Target, the serine-protein kinase RsbW: MKDRFALEIEGKLENLSLIGDFIGDSMRSFGLDNHKIFEVQLAVDEACTNIIEYGYANEVGMIDIACQRKGDEIVVVIKDRGKPFDPTSVQPPDLNASLEERKAGGLGIYFMKTLMDEVKYEFKEGKNVLTMVVRVSLK

Starting antibody Fv: VH: EVQLVESGGGLVKPGGSLKLSCTASGFTFSRYYMSWVRQTPEKRLEWVAFIFRGGSLTYYPDTVKGRFTISRDNAENTLYLQMSSLKSEDTAIYYCARVLDRVLGYWGLGTTLTVSS VL: DIQMTQSPSSLSASLGGRVTITCKASQDINGYLAWYQHKPGKGPRLLIHYASTLEPGIPSRFSGSGSGRDYSFSISNLEPEDVATYYCLQYYSFDSFGAGTKLELK

Predicted complex (target, then binder):
Amino acid sequence: MKDRFALEIEGKLENLSLIGDFIGDSMRSFGLDNHKIFEVQLAVDEACTNIIEYGYANEVGMIDIACQRKGDEIVVVIKDRGKPFDPTSVQPPDLNASLEERKAGGLGIYFMKTLMDEVKYEFKEGKNVLTMVVRVSLK
Amino acid sequence: EVQLVESGGGLVKPGGSLKLSCTASGFTFSRYYMSWVRQTPEKRLEWVAFIFRGGSLTYYPDTVKGRFTISRDNAENTLYLQMSSLKSEDTAIYYCARVLDRVLGYWGLGTTLTVSS
Amino acid sequence: DIQMTQSPSSLSASLGGRVTITCKASQDINGYLAWYQHKPGKGPRLLIHYASTLEPGIPSRFSGSGSGRDYSFSISNLEPEDVATYYCLQYYSFDSFGAGTKLELK
Repeated sequence: MKDRFALEIEGKLENLSLIGDFIGDSMRSFGLDNHKIFEVQLAVDEACTNIIEYGYANEVGMIDIACQRKGDEIVVVIKDRGKPFDPTSVQPPDLNASLEERKAGGLGIYFMKTLMDEVKYEFKEGKNVLTMVVRVSLK
Repeated sequence: EVQLVESGGGLVKPGGSLKLSCTASGFTFSRYYMSWVRQTPEKRLEWVAFIFRGGSLTYYPDTVKGRFTISRDNAENTLYLQMSSLKSEDTAIYYCARVLDRVLGYWGLGTTLTVSS
Repeated sequence: DIQMTQSPSSLSASLGGRVTITCKASQDINGYLAWYQHKPGKGPRLLIHYASTLEPGIPSRFSGSGSGRDYSFSISNLEPEDVATYYCLQYYSFDSFGAGTKLELK
């Protein structure tokens, strides 16, 4: 049983569907049910859109995605060479505002935290490294 | 002001096709995941389609999978639902909805599809 | 698929009174439950998300609670504008709704 998958792809909006398919195939191979697959796809879509729109802006750069199952955890690591940007340092949205206003004020980090059990960031060796973890029961 | 305006509903015979539109204004349409939800004559609400904000991925319940296609044109701020092989049980008011943090946060006024011989 | 059992199907209550509506999920939905108000000729209006979080602008006489599979929604100090149909929605997995509760005033 394969427990690690990787993708190297150009960070273009048109490639988000290929990234989504890669995540779907990887999570199915790990035995996730459809709703967990959907949640991981949402989190990765948010992360990659941020990289494309903010990390690379008007340039095309590579995105490296690796998925690994380690027992009860699935770890997704996304790397890029765009501008350093720590999504975990984004100021929390105004909780007195509507859901729309809260969402528009952030880059989706709070959304990703509703989908994944852990979201970690580091800038290392010229790369942004975003690590997302989902904990699963074996079924 | 946030607006979602559905259109394109009407009367269709079983086996027919119809395309619904939803025009969005008052927000940055391309930043939001979108959904279609329908209300049956029995007043039940049923989710029918979901689309990622770039149009990259789509999801459907088994009841409509293979017959309905959700799509979007972010340049025109418009969401679509292409329906084919229509059945009487597809008769409903169809709402487009903007998704916020996984929940259906804002809904349009709806457009009515009637499937009848 | 997650099934939502909403009770009761209809309610009749007096102005100033209190009503409670329940939804039971067929599996644990970890608090991913929303409550909507729906009036004829309008789209549904989000009142509460994540079981108990009231949307800005919604009066505090609306409340929600619950966890796991069991969720409740209450309206206190009933007013004429509360006449509507109310729905729960689970969004833990692909969306599904309760059958609705029609609220009328005596």

The site is mostly helical. The antibody's heavy chain meets Phe38, Gln41 and Leu42, with acidic Asp45 and Glu46 alongside, while both chains reach Leu99. Antibody residues carry H: (heavy) or L: (light) and are numbered sequentially along each chain; unprefixed residues belong to the target. Every structure and binding change here is computed, not measured. Each step mutates the baseline, the best design so far.

Step 1. In CDR-L3, L:Ser93 rests against His35. Would I regret ordering L:Ser93→Asn?

Prediction: No, binding improves, and this becomes the baseline. Asparagine keeps the His35 contact, while new hydrogen bonds join the L:Tyr92 backbone to His35 and H:Tyr32 to Glu100. H:Leu100 also reaches Lys103. The benefit may come from the surrounding interface settling more closely.

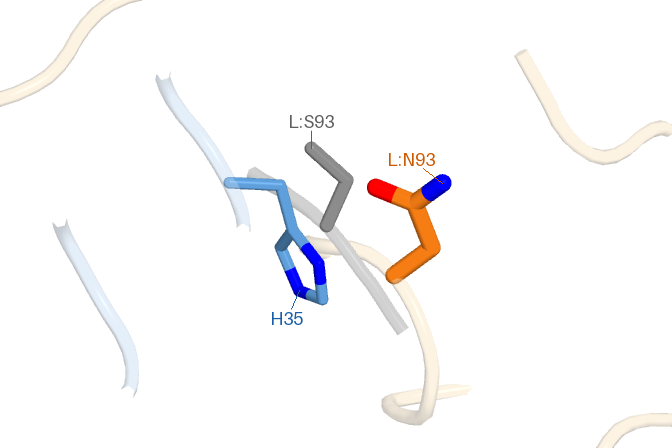
L:Ser93→Asn beside His35, with the old side chain gray, the new one orange and the target blue. Dashes in these pictures mark polar contacts in a single prediction; the discussion ignores those that don't recur across predictions.

Step 2. In CDR-H2, H:Arg53 forms salt bridges with Asp45 and Glu46, though it lies near the like-charged Lys103. H:Ser56 hydrogen-bonds to Ser17, and L:Asn93 touches His35. Should H:Arg53→Trp/H:Ser56→Thr/L:Asn93→Ser go into affinity maturation?

Prediction: No, binding falls sharply, and no reliable complex emerges. Tryptophan cannot supply salt bridges, a plausible cause, but the mutations are confounded and one undoes step 1.

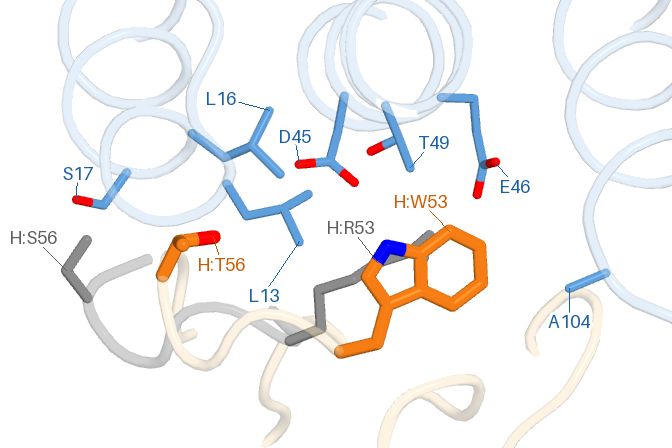
H:Arg53→Trp/H:Ser56→Thr near Ser17, Asp45 and Glu46.

Step 3. Besides those contacts of H:Arg53 and H:Ser56, the baseline has H:Arg102 of CDR-H3 lying against Phe111. Does H:Arg53→Lys/H:Ser56→Ile/H:Arg102→Ser tend to improve or spoil binding?

Prediction: It spoils it badly, leaving the docking uncertain. Keeping a positive charge at H:53 is not enough in this combination, which also removes a hydroxyl at H:56 and a long side chain at H:102.

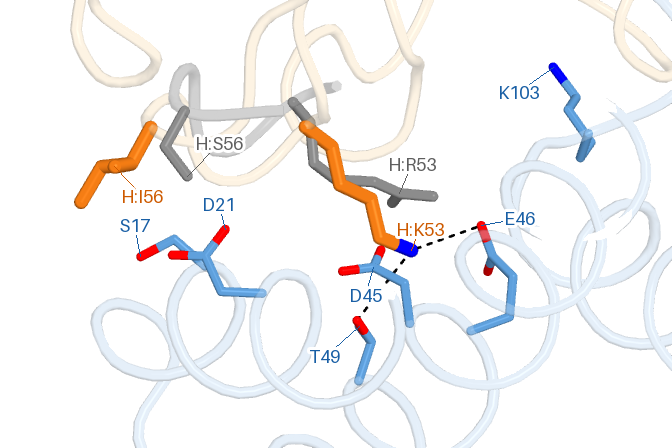
H:Arg53→Lys/H:Ser56→Ile near Ser17, Asp45 and Glu46.

Step 4. H:Arg53 pairs with the acids, H:Leu57 sits on Gly20, and H:Leu100 contacts Leu99, Glu100 and Lys103. Is H:Arg53→Tyr/H:Leu57→Phe/H:Leu100→Val an order I'd regret?

Prediction: Probably; binding is far worse, with no dependable placement. Suspicion again falls on losing H:Arg53, although it has not been changed alone.

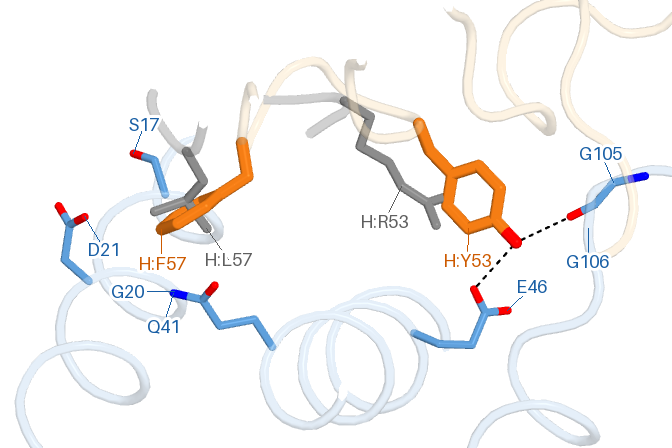
H:Arg53→Tyr/H:Leu57→Phe near Gly20, Gln41 and Glu46.

Step 5. H:Tyr59 in CDR-H2 packs against Phe38 and hydrogen-bonds to its backbone and to Gln41. Does H:Tyr59→Ser belong in the maturation round?

Prediction: No, it severely undermines binding. Serine still touches Phe38, but both hydrogen bonds vanish, as do polar contacts to Glu100 elsewhere. Tyrosine's ring probably holds its hydroxyl out at a distance serine cannot span.

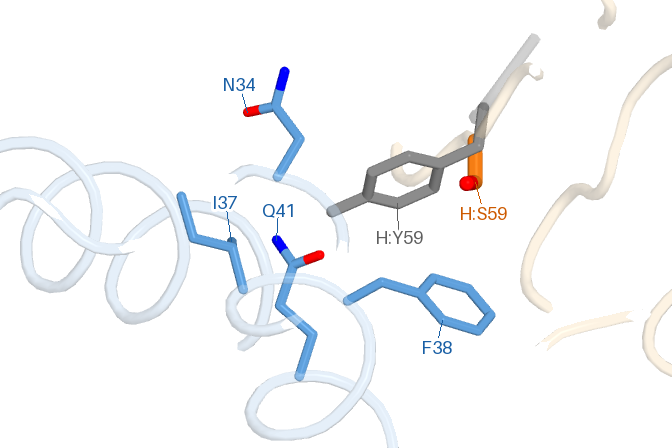
H:Tyr59→Ser beside Phe38 and Gln41.

Step 6. H:Phe50 covers Phe38 and Leu42, H:Leu100 meets Leu99, Glu100 and Lys103, and H:Asp101 leans on Phe111. Would H:Phe50→Trp/H:Leu100→Phe/H:Asp101→Ser help or harm binding?

Prediction: It harms it greatly. Tryptophan keeps Phe38 but loses Leu42, phenylalanine trades the leucine's partners for Leu107, and serine only grazes Leu107 and Phe111. The larger rings may fit poorly, though no single mutation can be blamed.

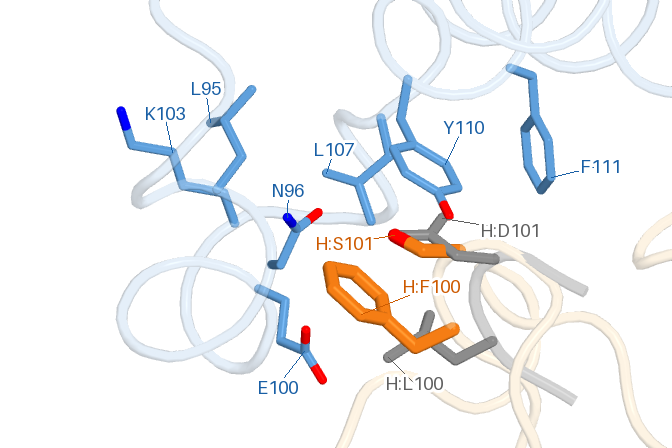
H:Leu100→Phe/H:Asp101→Ser near Glu100, Lys103, Leu107 and Phe111.

Step 7. At the base of CDR-H3, H:Arg98 makes a salt bridge with Glu100. Would I be sorry to have ordered H:Arg98→Gly?

Prediction: Probably; binding gets worse. Glycine makes no lasting contact, and the antibody shifts, gaining contacts with Arg102, Lys103 and Gly106 while H:Tyr32 loses its bond to Glu100 and H:Leu100 leaves Leu99. The arginine seems to help hold this edge in register.

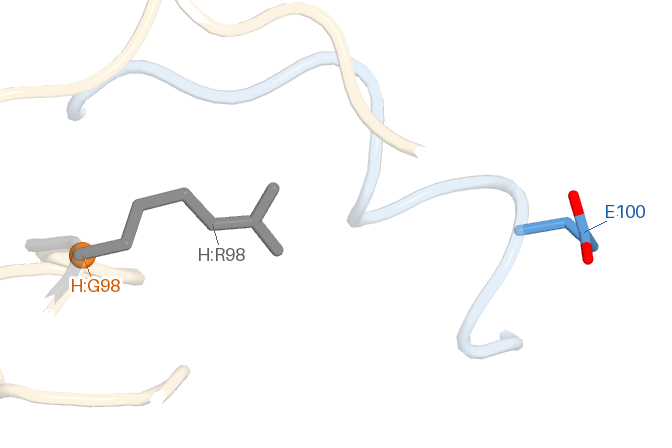
H:Arg98→Gly beside Glu100.

Step 8. H:Phe50 in CDR-H2 lies against the hydrophobic pair Phe38 and Leu42. Should H:Phe50→Tyr be taken into maturation?

Prediction: No, binding drops steeply. Tyrosine retains Phe38 but loses Leu42, just as tryptophan did, and H:Leu100 slips off Glu100 and Lys103. This spot may have little room for an extra hydroxyl, which is also costly to bury without a partner.

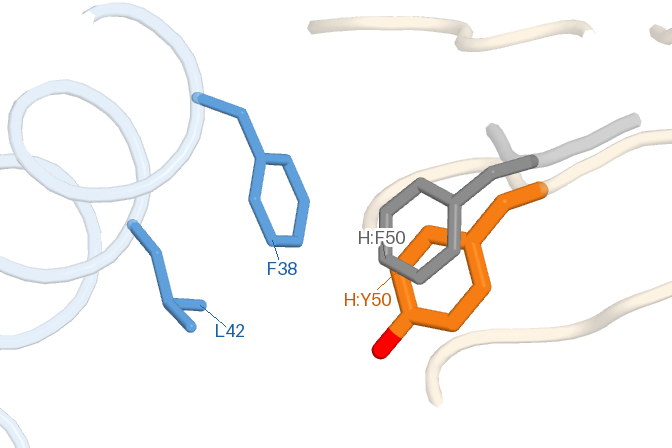
H:Phe50→Tyr beside Phe38 and Leu42.

Step 9. H:Leu57 in CDR-H2 rests on Gly20, where the lack of a side chain exposes the helix backbone. Does H:Leu57→Trp improve binding or spoil it?

Prediction: It tends to spoil it. Tryptophan spreads across Gly20, Asp21 and Gln41, but H:Tyr32 and H:Leu100 lose contacts with Glu100. Added bulk here may nudge the antibody out of place elsewhere.

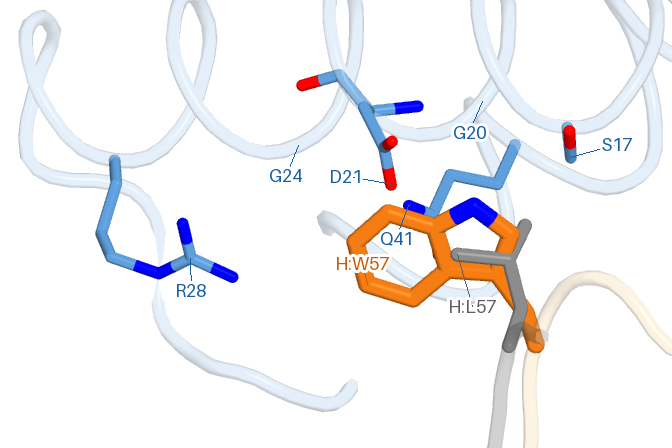
H:Leu57→Trp beside Gly20, Asp21 and Gln41.

Step 10. H:Arg102 lays its long, positive side chain against Phe111. Is H:Arg102→Gln something I'd regret ordering?

Prediction: Probably; binding is much worse. Glutamine still reaches Phe111, so local packing does not explain the drop. The missing charge may matter, since H:Arg102 pairs with Glu39 in the starting model. Contacts with Glu100 are lost too.

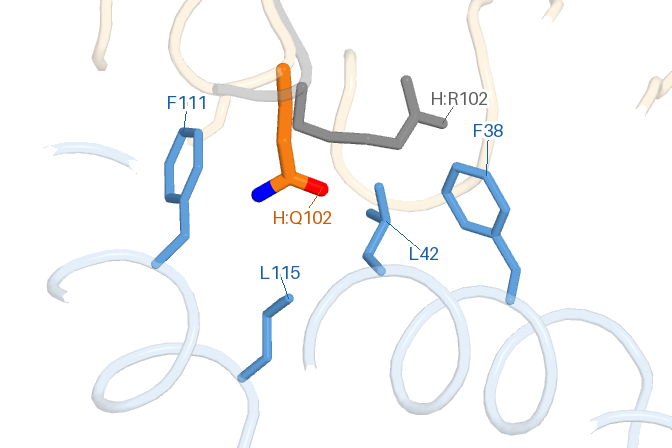
H:Arg102→Gln among Phe38, Leu42, Phe111 and Leu115.

Step 11. Little H:Ser56 hydrogen-bonds to Ser17. Does H:Ser56→Asn deserve a place in the maturation round?

Prediction: No, it undermines binding. Asparagine bonds to Ser17, its backbone and Asp21, yet H:Tyr32 and H:Leu100 again lose contacts with Glu100. As with H:Leu57→Trp, a larger residue on this loop may gain locally at the expense of the overall fit.

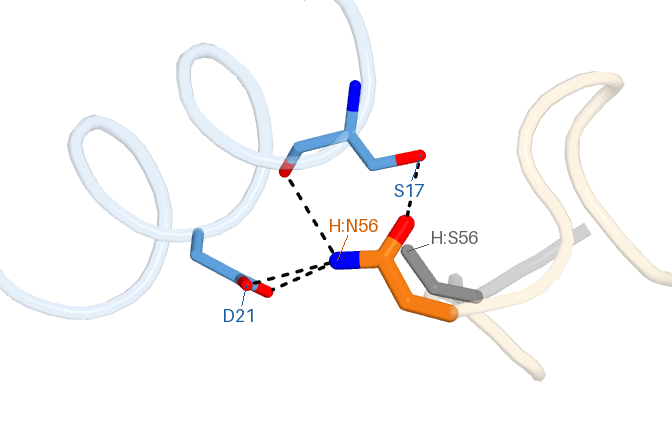
H:Ser56→Asn beside Ser17 and Asp21.

Step 12. H:Tyr32 in CDR-H1 packs against and bonds to Glu100, H:Phe50 covers Phe38 and Leu42, and L:Tyr32 in CDR-L1 touches Thr114. Which way does H:Tyr32→Arg/H:Phe50→Pro/L:Tyr32→Asp move binding?

Prediction: Far downward, and the complex cannot be placed with confidence. Each mutation removes an aromatic ring, and proline may also distort its strand. Their separate effects are unknown.

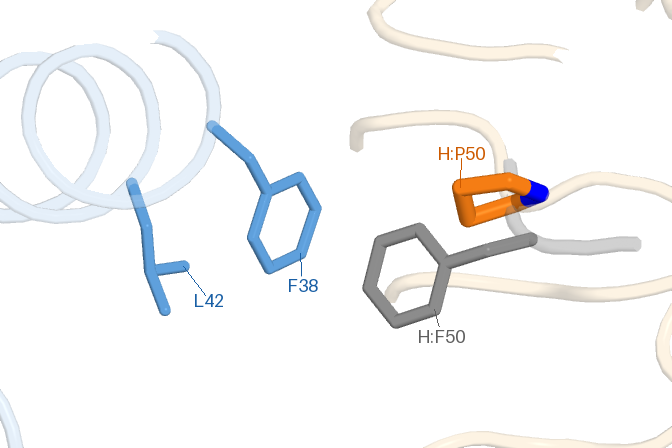
H:Phe50→Pro beside Phe38 and Leu42.

Step 13. In the baseline, H:Arg102 packs against Phe111. Would I regret an order for H:Arg102→Lys?

Prediction: No, binding improves, giving a new baseline. Lysine keeps Phe111, adds Leu42 and forms a salt bridge with Glu39. Its slim chain probably fits between the hydrophobic residues better than arginine's broad tip, while delivering the charge that glutamine lacks.

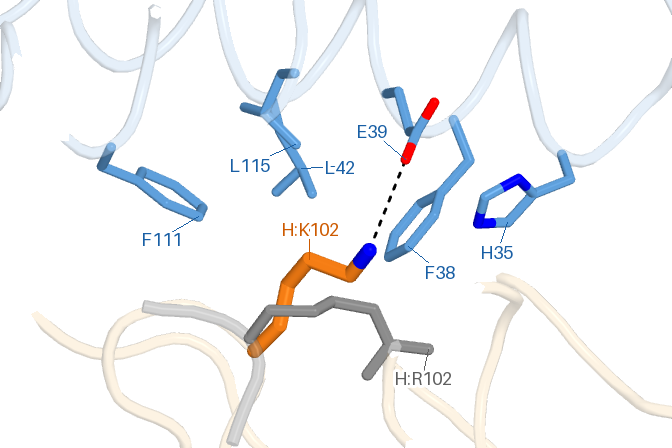
H:Arg102→Lys among Glu39, Leu42 and Phe111.

Step 14. H:Leu57 now touches Gly20 and Gln41. H:Tyr59 packs against Asn34 and Phe38 and keeps its hydrogen bonds, while H:Asp101 meets Phe111. Should H:Leu57→Asp/H:Tyr59→Asp/H:Asp101→Ser advance to maturation?

Prediction: No, binding deteriorates badly, with no trustworthy docking. Losing H:Tyr59 is already costly alone, and the aspartates may add repulsion near Asp21 while stripping away packing surface.

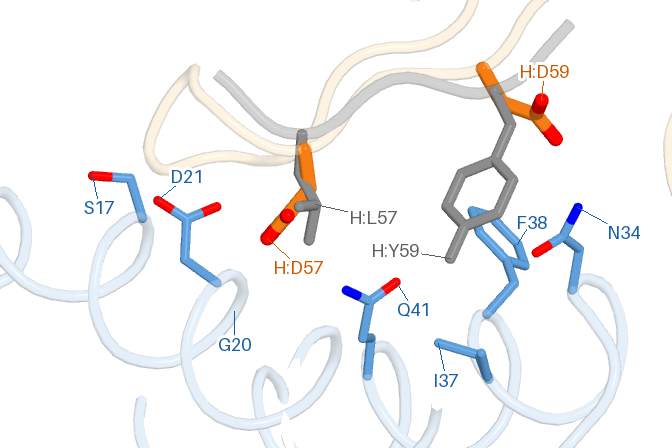
H:Leu57→Asp/H:Tyr59→Asp near Gly20, Asp21, Phe38 and Gln41.

Step 15. H:Ser56 bonds to Ser17, H:Asp101 leans on Phe111, and the L:Tyr92 backbone bonds to His35. Is H:Ser56→Gly/H:Asp101→Glu/L:Tyr92→Asn likely to improve or spoil binding?

Prediction: It improves it, and all three mutations join the baseline. Glycine and asparagine hold Ser17 and His35 through their backbones. Glutamate keeps Phe111 and adds a salt bridge to the target's Arg102, plausibly thanks to its extra length. The light chain gains contacts with Ala97 and Ser98 but loses others with Arg102 and Thr114. The credit cannot be divided among the mutations.

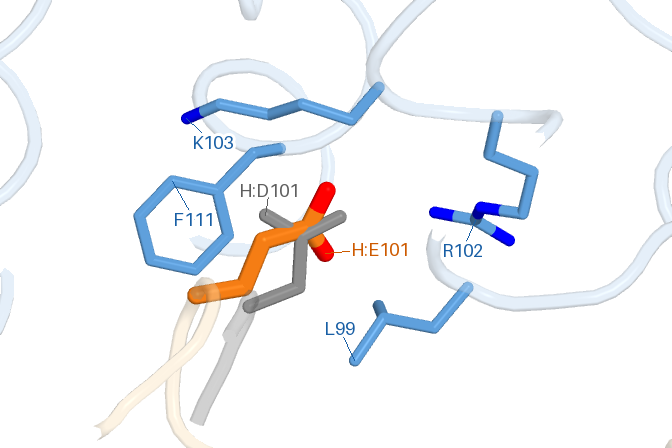
H:Asp101→Glu beside the target's Arg102 and Phe111.

Step 16. H:Leu100 in CDR-H3 contacts Leu99, Glu100 and Lys103. Would ordering H:Leu100→Val be cause for regret?

Prediction: Not really; binding is about unchanged, and the baseline keeps leucine. Valine holds Leu99 and Lys103 without Glu100, so that particular contact seems dispensable. This also makes valine a less likely culprit in step 4.

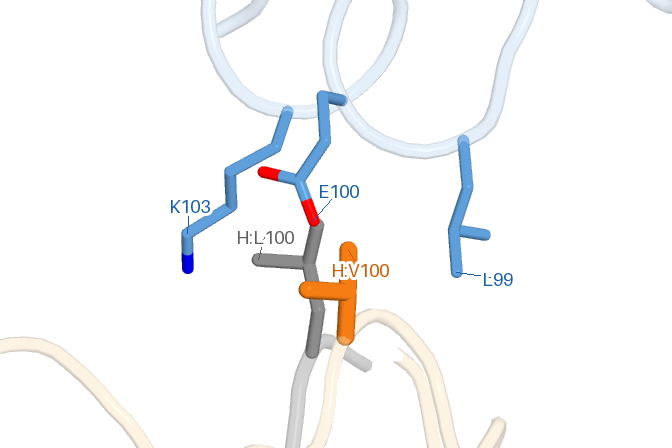
H:Leu100→Val beside Leu99, Glu100 and Lys103.

Step 17. H:Phe52 in CDR-H2 nestles among Phe38, Gln41, Leu42 and Asp45. Should H:Phe52→Arg enter the maturation round?

Prediction: No, binding is far weaker. Arginine gains a salt bridge with Asp45 and touches Leu16, but abandons the ring's packing. H:Tyr33 also loses Asp45, and H:Arg53 its bond to Thr49. One charge pair apparently cannot repay that disruption.

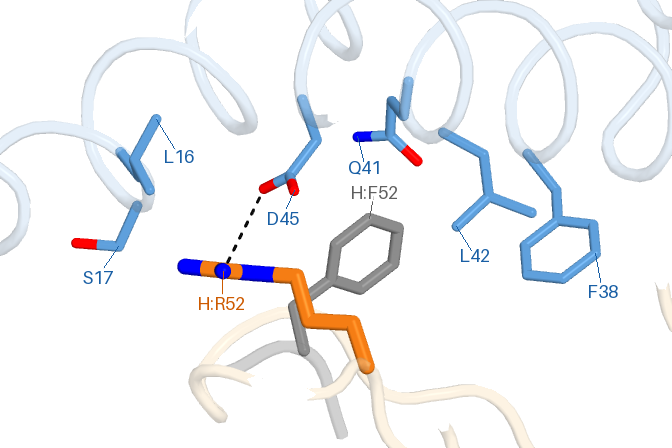
H:Phe52→Arg among Leu16, Phe38, Gln41, Leu42 and Asp45.

The best design is the baseline from step 15, carrying H:Ser56→Gly/H:Asp101→Glu/H:Arg102→Lys/L:Tyr92→Asn/L:Ser93→Asn. It is predicted to bind far better than the start, through a confidently modelled interface.

Its sequence: VH: EVQLVESGGGLVKPGGSLKLSCTASGFTFSRYYMSWVRQTPEKRLEWVAFIFRGGGLTYYPDTVKGRFTISRDNAENTLYLQMSSLKSEDTAIYYCARVLEKVLGYWGLGTTLTVSS VL: DIQMTQSPSSLSASLGGRVTITCKASQDINGYLAWYQHKPGKGPRLLIHYASTLEPGIPSRFSGSGSGRDYSFSISNLEPEDVATYYCLQYNNFDSFGAGTKLELK

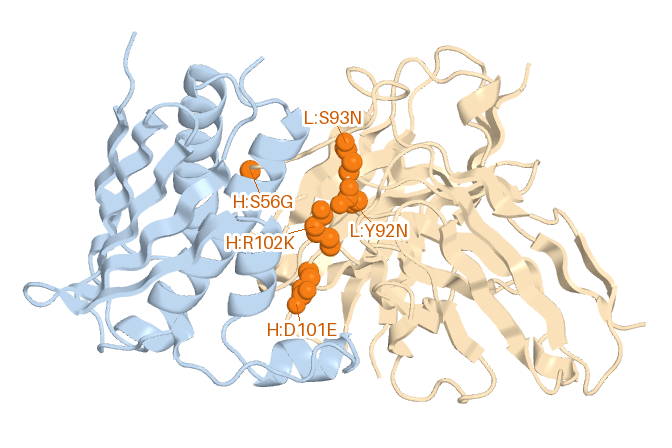
The whole final complex, with the target pale blue, the antibody pale orange and side chains that differ from the start as orange spheres.

The predictions favor an aromatic core around Phe38, Gln41 and Leu42: phenylalanine at H:50 and H:52, and tyrosine at H:59 for both packing and hydrogen bonds. Around it they favor matched charges, with H:Lys102 reaching Glu39 and H:Arg98 retained on the Glu100 side. H:Arg53 at Asp45 and Glu46, and H:Glu101 at the target's Arg102, fit this pattern, though their evidence comes only from combined mutations. Asparagine is preferred to serine at L:93 beside His35, and either leucine or valine serves at H:100 against Leu99.

They disfavor enlarging H:50, H:56 or H:57, shortening H:59, neutralizing H:102 and trading the H:52 ring for a charge. Extra contacts at a mutated residue seem worthwhile only when the rest of the interface stays seated.